The target was ribonuclease Z, an enzyme that trims the 3′ ends of transfer RNA precursors, and the binder was a nanobody. A structure prediction model supplied every structure and outcome here, and no binding was measured in an assay.

Target sequence: MNKILLQFLGSGDAFGSGNRLQSCIYVKTDSHKFLIDCGATSMVGLSQHQVQANEIENILISNLHGDHFGGVPYFIIDAQLNQKRKSPLMIAGPEGITESFHKLMEATFPGSSKIKTSFTLEIKEMEIGARYRFGDVDVLPWPVIHAPGDPHHALRIECGGKVIAYTGDTEWTENLIPFAALSDLLIIESYFYQKTVRYHLDFKTIEANAAHLQTKKLVLNHMSADMLRNLDGIAFEYSEDGRIFEL

Starting nanobody: QVQLQESGGGLVQPGGSLRLSCAASGDDLKNPVPGWYRQAPGHQRELVAVKYSEDSEAYTESVKGRFTISRDNARKMVYLQMNSLKPEDTAVYYCNAIEFKPSRGRNRYSSYWGQGTQVTVSS

Folding the sequences together gives this model.
């Protein structure tokens, strides 16, 4: 049984809180290397931690906001122009990602949406509740509660006999209980310390419900400045840029 | 409307077995995710088992290896086979099903619950 390496390349919110990079998580199995989210700062995160962009086979996107998706144009342009990539790349995410990808490419690099890449590029729209296999990685997109009209999902990922559950952005929903069940690692948004707002989780709500989540390891992520000021003395692990977990 | 109904509860001696059944009636659910929960007196309701797909399921630690969740799509049935029962398994057992709704909006899923069936394990 081979270990799975998971490394936060960016652990922060959309606003640079705590000098943290935007959402990007690198996962390495024996046979597969992929990202969970690719926020606008992700090329910096890859560089800082010497992760080879051309070795990334898949990018799994939880939602189409810029701090989870906005780095994709830079990843593609680097692959095409700087790295001269030949190996295939698949970018998979919520329904609507194909249209959003082309709009974002064109807005960021005019004319780029029509470039024929030097490598096979596939954009995959994943349906909530359907199961998808990418190499040795199984992905189950899971419904959570985020802003209406914004395509989003949580990701339950099975690879190497391990389960990684990544909530992305969500408020509390009882649906997180079966989502997190028996995961080896639950990465859960903890945006505010105790301020309840629609579409985002706060730490106090997580703390009150943690016993029901039945995960082997819970890691707080996507923290605002408010949450970051309150990390002292909490009994929970949390993400940091560069932090590594082995599963 | 979807209605879930549990059956198969009862009194059993420690070490015994029971099979709970959950029948769905009414509208068909698209790709439901079934589960079982239980609630003992004086405790909060807790997850017992979830079946994510034909080859993917999870169990709470205290029942792992003893309980098996399964489904029969043709009969619209979900089962919980409970072996090696212990007094600690005494609870009301609830069938649950989650139906995922397409795409957008505030209501991304529906959660349906049965009325519960009593399981009592005593000597």
């Amino acid at each position: 049984m081979n270990k799975i390496l998971l490394q936060f390349l960016g652990s922060g919110d959309a606003f640079g809180s705590g000098n943290r990079l935007q959402s990007c998580i690198y996962v390495k199995t024996d046979s597969h290397k992929f990202l969970i989210d690719c926020g606008a700062t992700s090329m910096v995160g890859l560089s800082q931690h010497q992760v080879q962009a051309n070795e990334i086979e898949n990018i799994l996107i939880s939602n189409l906001h810029g701090d989870h998706f906005g780095g994709v144009p830079y990843f593609i342009i680097d692959a095409q122009l700087n790295q001269k990539r030949k190996s295939p790349l698949m970018i998979a995410g919520p329904e609507g990602i194909t249209e959003s990808f082309h709009k974002l490419m064109e807005a960021t690099f005019p004319g780029s949406s029509k470039i024929k890449t030097s490598f096979t590029l596939e954009i995959k729209e994943m349906e909530i509740g359907a199961r998808y296999r990418f190499g040795d990685v199984d992905v189950l997109p899971w419904p959570v509660i985020h802003a209406p009209g914004d395509p989003h999902h949580a990701l339950r990922i099975e690879c190497g006999g391990k389960v990684i559950a990544y909530t992305g952005d969500t408020e509390w929903t009882e649906n997180l209980i079966p989502f997190a069940a028996l995961s080896d690692l639950l990465i859960i948004e903890s945006y505010f310390y105790q301020k309840t707002v629609r579409y985002h989780l706060d730490f106090k709500t997580i703390e009150a419900n943690a016993a029901h989540l039945q995960t082997k390891k819970l890691v707080l992520n996507h923290m605002s400045a408010d949450m970051l000021r309150n990390l002292d003395g909490i009994a929970f692990e949390y993400s940091e840029d560069g932090r590594i977990f082995e599963l | 409307q979807v209605q879930l109904q549990e059956s198969g509860g009862g009194l059993v001696q420690p070490g015994g077995s029971l099979r709970l059944s959950c029948a769905a009636s009414g509208d068909d659910l698209k790709n439901p995710v079934p589960g079982w929960y239980r609630q003992a007196p004086g405790h909060q309701r807790e997850l017992v088992a979830v079946k994510y797909s034909e080859d993917s399921e999870a169990y709470t630690e205290s029942v792992k290896g003893r309980f098996t969740i399964s489904r029969d799509n043709a009969r619209k049935m979900v089962y919980l086979q409970m072996n090696s029962l212990k007094p600690e398994d005494t609870a009301v057992y609830y069938c649950n099903a989650i139906e995922f709704k397409p795409s957008r909006g505030r209501n991304r899923y529906s959660s349906y619950w049965g009325q519960g069936t009593q399981v009592t394990v005593s000597s």

Residues are numbered sequentially along each chain, without an antibody numbering scheme. The target's site spanned strand residues Leu140, Trp142 and Arg156, helical residues Asn175, Ile177 and Pro178, and loops bearing Ile128, Arg131, Pro143 and Leu182. The nanobody met this surface mainly through CDR2, CDR3 and part of its framework.

## Variant 1: I98S

The CDR3 replacement I98S ranked far worse than the starting design. Ile98 had packed against the target's Trp142 and Pro178, whereas serine only grazed Asn175. The pose shifted, and the binder's Val50, Ser53 and Phe100 each lost a contact. A small polar side chain probably could not fill this nonpolar space.

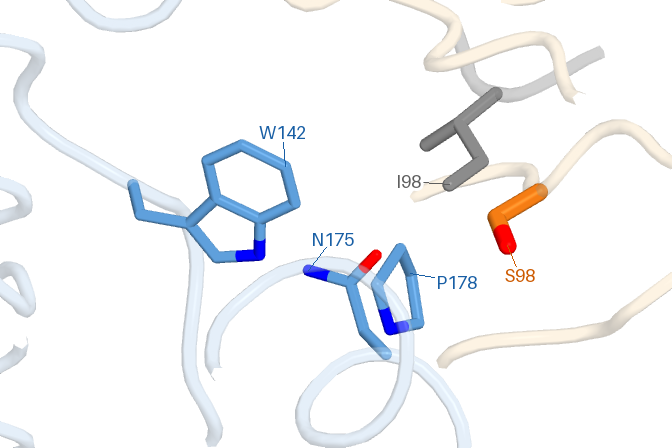
I98S near the target's Trp142, Asn175 and Pro178, with the old side chain gray, the new one orange and target residues blue. Only one of the repeated predictions is pictured each time, with dashes for its possible hydrogen bonds; some don't hold up in repeat predictions, and the text doesn't count them.

## Variant 2: F100Y

F100Y, also in CDR3, was predicted to be damaging. Phe100 had rested on the target's Ile128, Gly129, Trp142 and Pro143, but tyrosine kept only Ile128. The binder's Leu47 also lost its backbone hydrogen bond to Gln214, and Ile98 left Pro178. The added hydroxyl may have kept the ring from settling into this largely nonpolar patch.

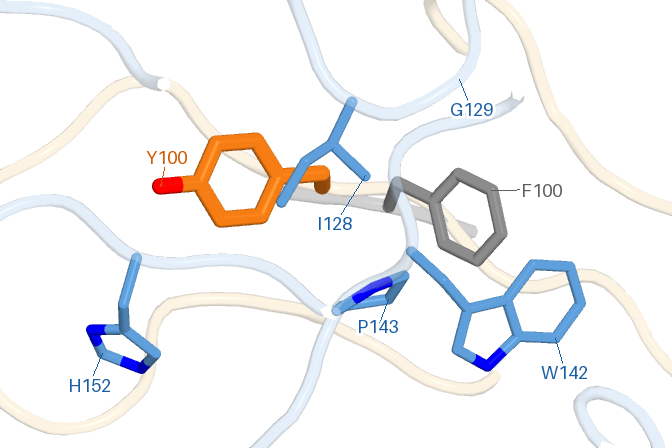
F100Y with the target's Ile128, Gly129, Trp142 and Pro143.

## Variant 3: F100W and Y109T

Combining F100W with Y109T in CDR3 gave a far worse ranking. Trp100 retained the target's Ile128 and Pro143 but missed Gly129 and Trp142. Thr109 kept Pro143 while giving up tyrosine's packing on Asn175 and hydrogen bond to Thr173. Hydrogen bonds from the binder's Ser53 and Arg108 also disappeared. Either replacement, or both, could have been responsible.

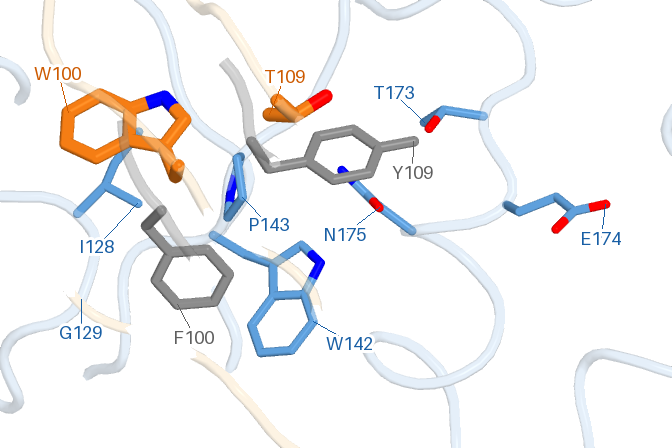
F100W and Y109T among the target's Ile128, Trp142, Pro143, Thr173 and Asn175.

## Variant 4: A58D

In CDR2, A58D was predicted to be strongly deleterious. Ala58 had packed on the target's Ala181 and Leu182. Aspartate kept Leu182 and formed a salt bridge with Arg156, but the binder's Ser53 and Ser56 lost their hydrogen bonds to Arg131 and Glu158. The ion pair probably could not repay the cost of placing a charge against nonpolar residues and disturbing the loop.

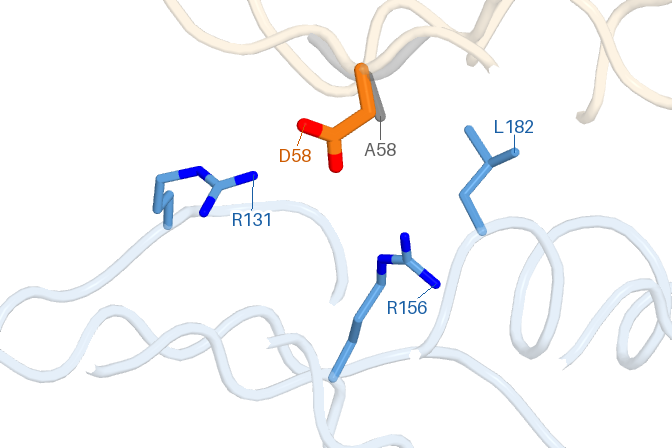
A58D beside the target's Arg131, Arg156 and Leu182, with the old binder laid onto the new pose.

## Variant 5: I98W

I98W ranked worse than the start, which remained the best design so far. Tryptophan at this CDR3 position packed on the target's Glu174, Asn175 and Pro178 but lacked isoleucine's contact with Trp142. Taken with the serine result, this suggested that the space suited a medium-sized aliphatic group.

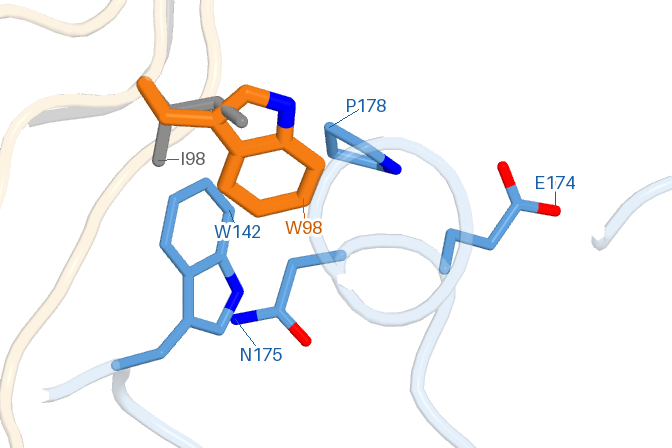
I98W with the target's Trp142, Glu174, Asn175 and Pro178.

## Variant 6: R106W

The CDR3 replacement R106W was predicted to be neutral and was not kept. Arg106 had lain close to the like charge of the target's Arg198, while tryptophan made no lasting contact. Any repulsion it relieved was apparently minor.

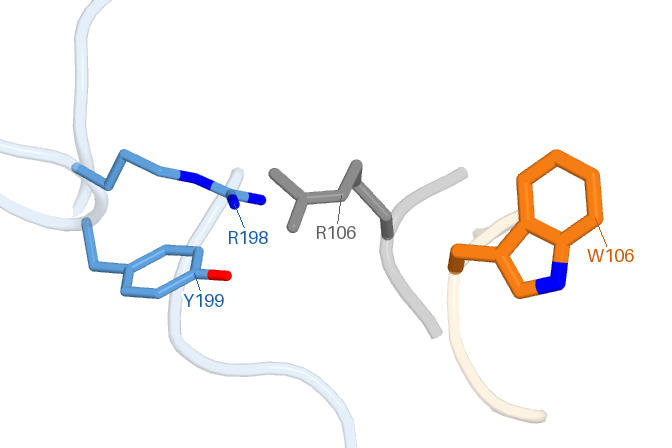
R106W near the target's Arg198 and Tyr199.

## Variant 7: R106H

With R106H, the ranking was again about unchanged, so arginine stayed. Histidine removed the same pairing of positive charges and packed on the target's Pro148. Three quite different side chains had now fared alike, suggesting that this binder position contributed little.

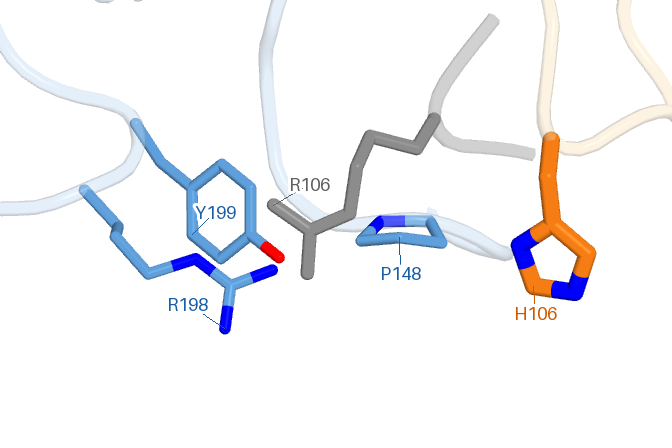
R106H with the target's Pro148, Arg198 and Tyr199.

## Variant 8: A58V and Y109F

Together, A58V in CDR2 and Y109F in CDR3 were predicted to be advantageous, and both were carried forward in the best design so far. Valine offered more nonpolar surface to the target's Ala181 and Leu182, the same partners alanine had. Phe109 gave up the hydrogen bond to Thr173, kept Pro143 and Asn175, and added Ile145. Closer hydrophobic packing was plausible at both positions, but the gain could not be assigned to either alone.

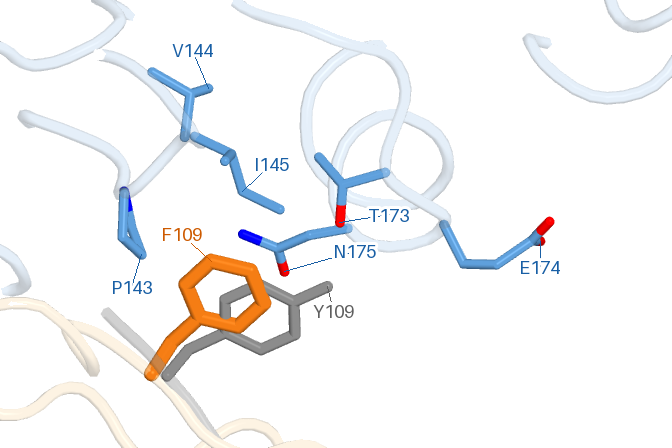
Y109F among the target's Pro143, Val144, Ile145, Thr173 and Asn175.

## Variant 9: S53V

S53V in CDR2 was predicted to be tolerated, ranking about level with the best design so far, and was not adopted. Ser53 had hydrogen-bonded to the target's Arg131, and valine still did so through its backbone. The binder's Leu47 also gained packing on Pro178. The serine hydroxyl therefore seemed dispensable.

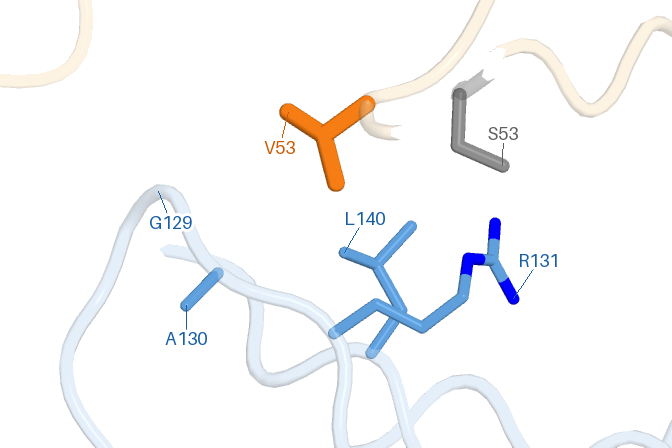
S53V near the target's Gly129, Ala130, Arg131 and Leu140.

## Variant 10: S53D

S53D ranked better and joined Val58 and Phe109 in the best design so far. The hydrogen bond to the target's Arg131 became a salt bridge. The binder's Ser56 lost its bond to Glu158, and Leu47 gained Pro178. Since that Leu47 contact had also appeared in the neutral valine variant, charge pairing was the likelier source of the improvement.

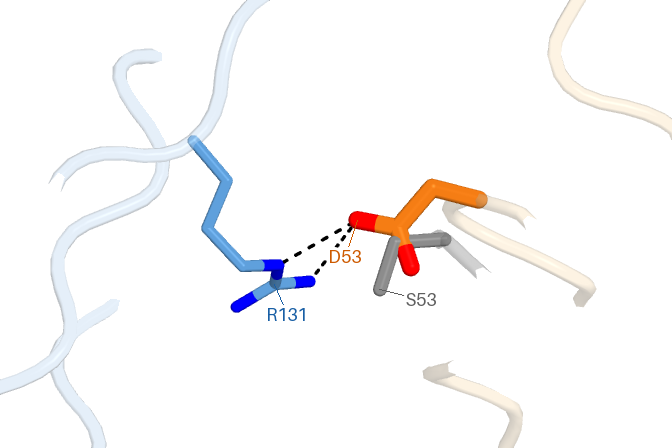
S53D beside the target's Arg131.

## Variant 11: V58I

Enlarging CDR2 position 58 through V58I was predicted to be deleterious. In the best design so far, valine packed only on the target's Leu182, and isoleucine reached Ala181 as well. However, the binder's Tyr52 lost a hydrogen bond it had by then formed with Arg156. The extra carbon may have crowded that arrangement.

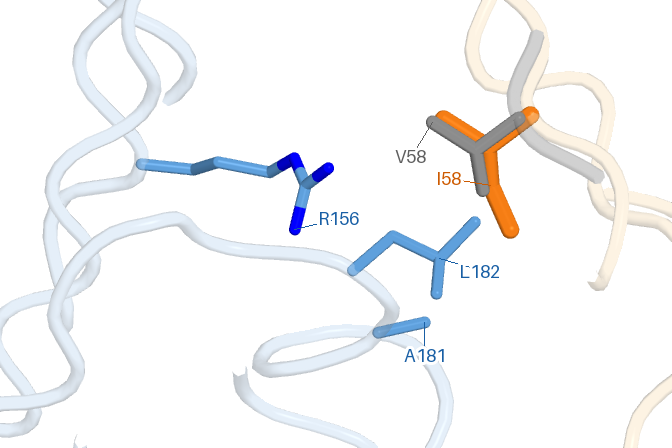
V58I with the target's Arg156, Ala181 and Leu182.

## Variant 12: D53Q and Y59W

The CDR2 pair D53Q and Y59W ranked far worse. Gln53 traded the salt bridge with the target's Arg131 for a hydrogen bond to the Gly129 backbone, while Trp59 merely brushed Leu182, as tyrosine had. Hydrogen bonds from the binder's Tyr52 to Arg156 and Ser103 to Glu95 were lost. Removing the charge probably contributed, but uncharged serine and valine had differed from aspartate less sharply, so glutamine's length or the tryptophan may also have mattered.

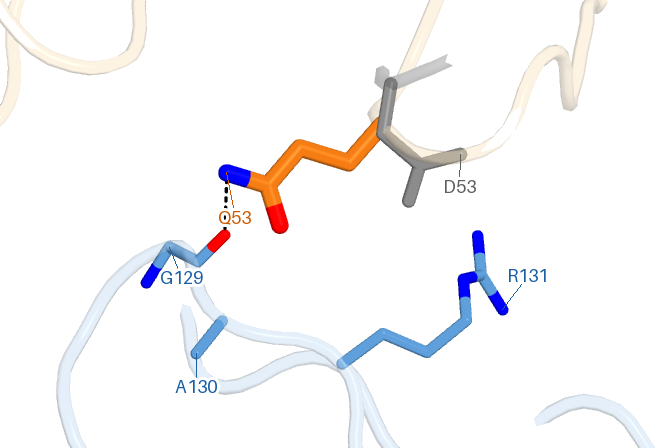
D53Q near the target's Gly129, Ala130 and Arg131.

## Variant 13: F100L and F109Q

Making F100L and F109Q together in CDR3 was predicted to be severely damaging. Leu100 kept the target's Gly129 and Pro143 but lost Ile128 and Trp142. Gln109 hydrogen-bonded to the backbone of Pro143 and Val144, yet lacked phenylalanine's packing on Val144, Ile145 and Thr173. Elsewhere, some packing was gained, but the binder's Thr60 and Ser103 lost hydrogen bonds. The new contacts apparently could not replace two aromatic rings, whose separate shares remained unknown.

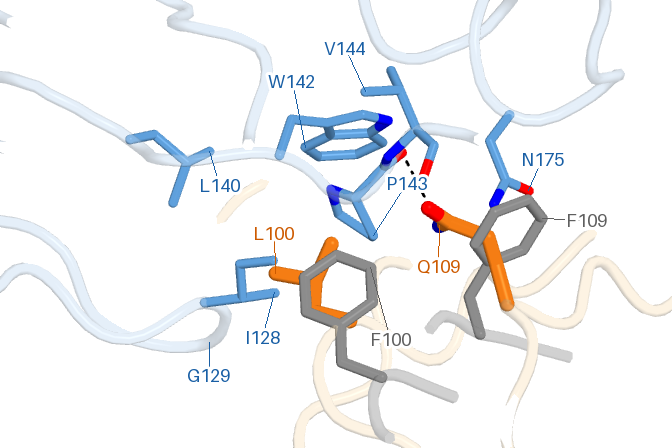
F109Q and F100L among the target's Ile128, Gly129, Trp142, Pro143, Val144 and Asn175.

## Variant 14: N107E

N107E left the ranking essentially where it was and was not retained. Neither asparagine nor glutamate at this CDR3 position made steady contact with the target, which probably explained why the added charge mattered so little.

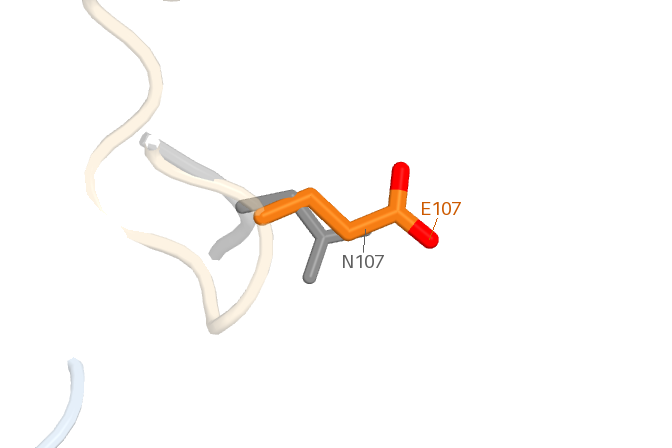
N107E, with no target residue close enough to be drawn.

## Variant 15: Y52E

The CDR2 replacement Y52E ranked far worse. Tyr52 had packed on the target's Leu140, Trp142 and Arg156 and hydrogen-bonded to both Arg156 and the Pro178 backbone. With glutamate, the complex could not be placed reliably, so no new contacts could be read. A negative charge near Arg156 was evidently no substitute for a ring that combined packing with hydrogen bonding.

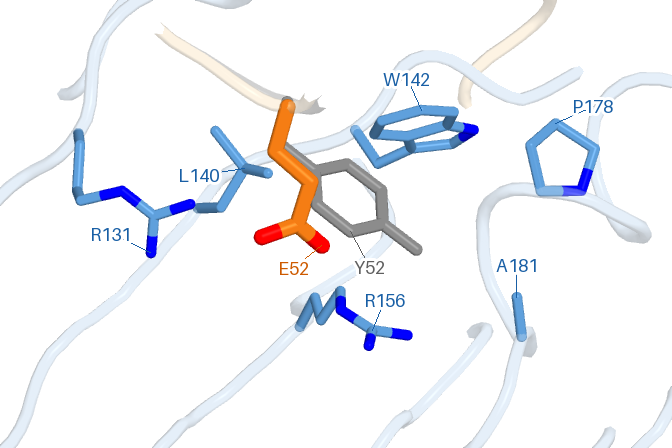
Y52E laid onto the earlier design's pose, with the target's Leu140, Trp142, Arg156 and Pro178.

## Variant 16: V58G

V58G in CDR2 was predicted to be highly deleterious. Glycine scarcely reached the target's Leu182, on which valine had packed. The binder's Leu47 lost Pro178 and Ala181, and Val50 lost Pro178. Removing the side chain, perhaps with added backbone flexibility, seemed to loosen the neighbouring hydrophobic cluster.

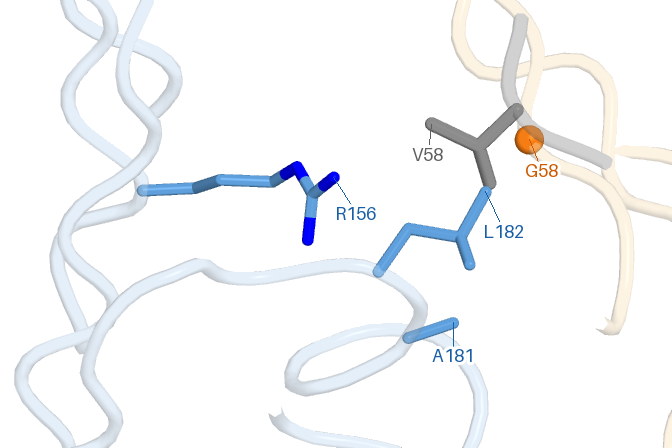
V58G with the target's Arg156, Ala181 and Leu182.

## The best design

Variant 10 was the best overall, carrying S53D, A58V and Y109F. It ranked far better than the start, and its interface was predicted with confidence.

Final nanobody: QVQLQESGGGLVQPGGSLRLSCAASGDDLKNPVPGWYRQAPGHQRELVAVKYDEDSEVYTESVKGRFTISRDNARKMVYLQMNSLKPEDTAVYYCNAIEFKPSRGRNRFSSYWGQGTQVTVSS

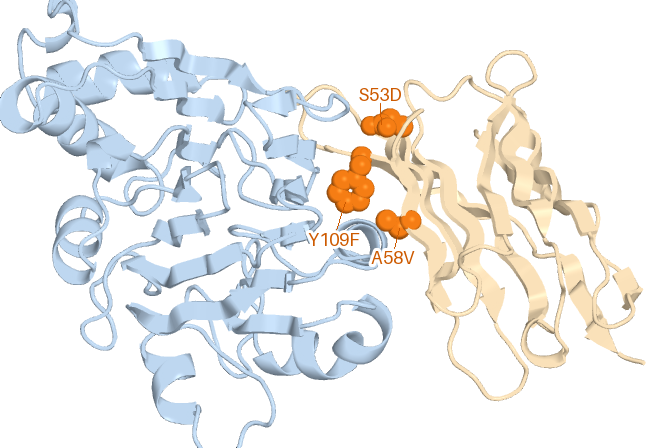
The whole final complex, with the target pale blue, the binder pale orange and side chains that differ from the start as orange spheres.

## What the predictions favored

The predictions favored aromatic side chains around the target's Trp142 and Pro143. The binder's Tyr52 covered Leu140, Trp142 and Arg156 while making hydrogen bonds. Phe100 fitted the patch from Ile128 to Pro143, where even tyrosine ranked worse. Phe109 lay along Pro143, Val144 and Ile145, although this position was only ever changed alongside another.

Aliphatic positions appeared to need the right size. Isoleucine at binder position 98, against the target's Pro178, outranked both serine and tryptophan. Position 58, against Leu182, favored a small hydrophobic group, with valine ahead of isoleucine and far ahead of glycine. The binder's Leu47, Val50 and Thr60 added contacts from Ile177 to Gln214 but were never varied.

An acidic side chain was favored at binder position 53, opposite the target's Arg131, while positions 106 and 107 were indifferent to the replacements tried. The predictions argued against acids at positions 52 and 58, despite the nearby Arg156, and against giving up well-fitted nonpolar packing for new polar contacts.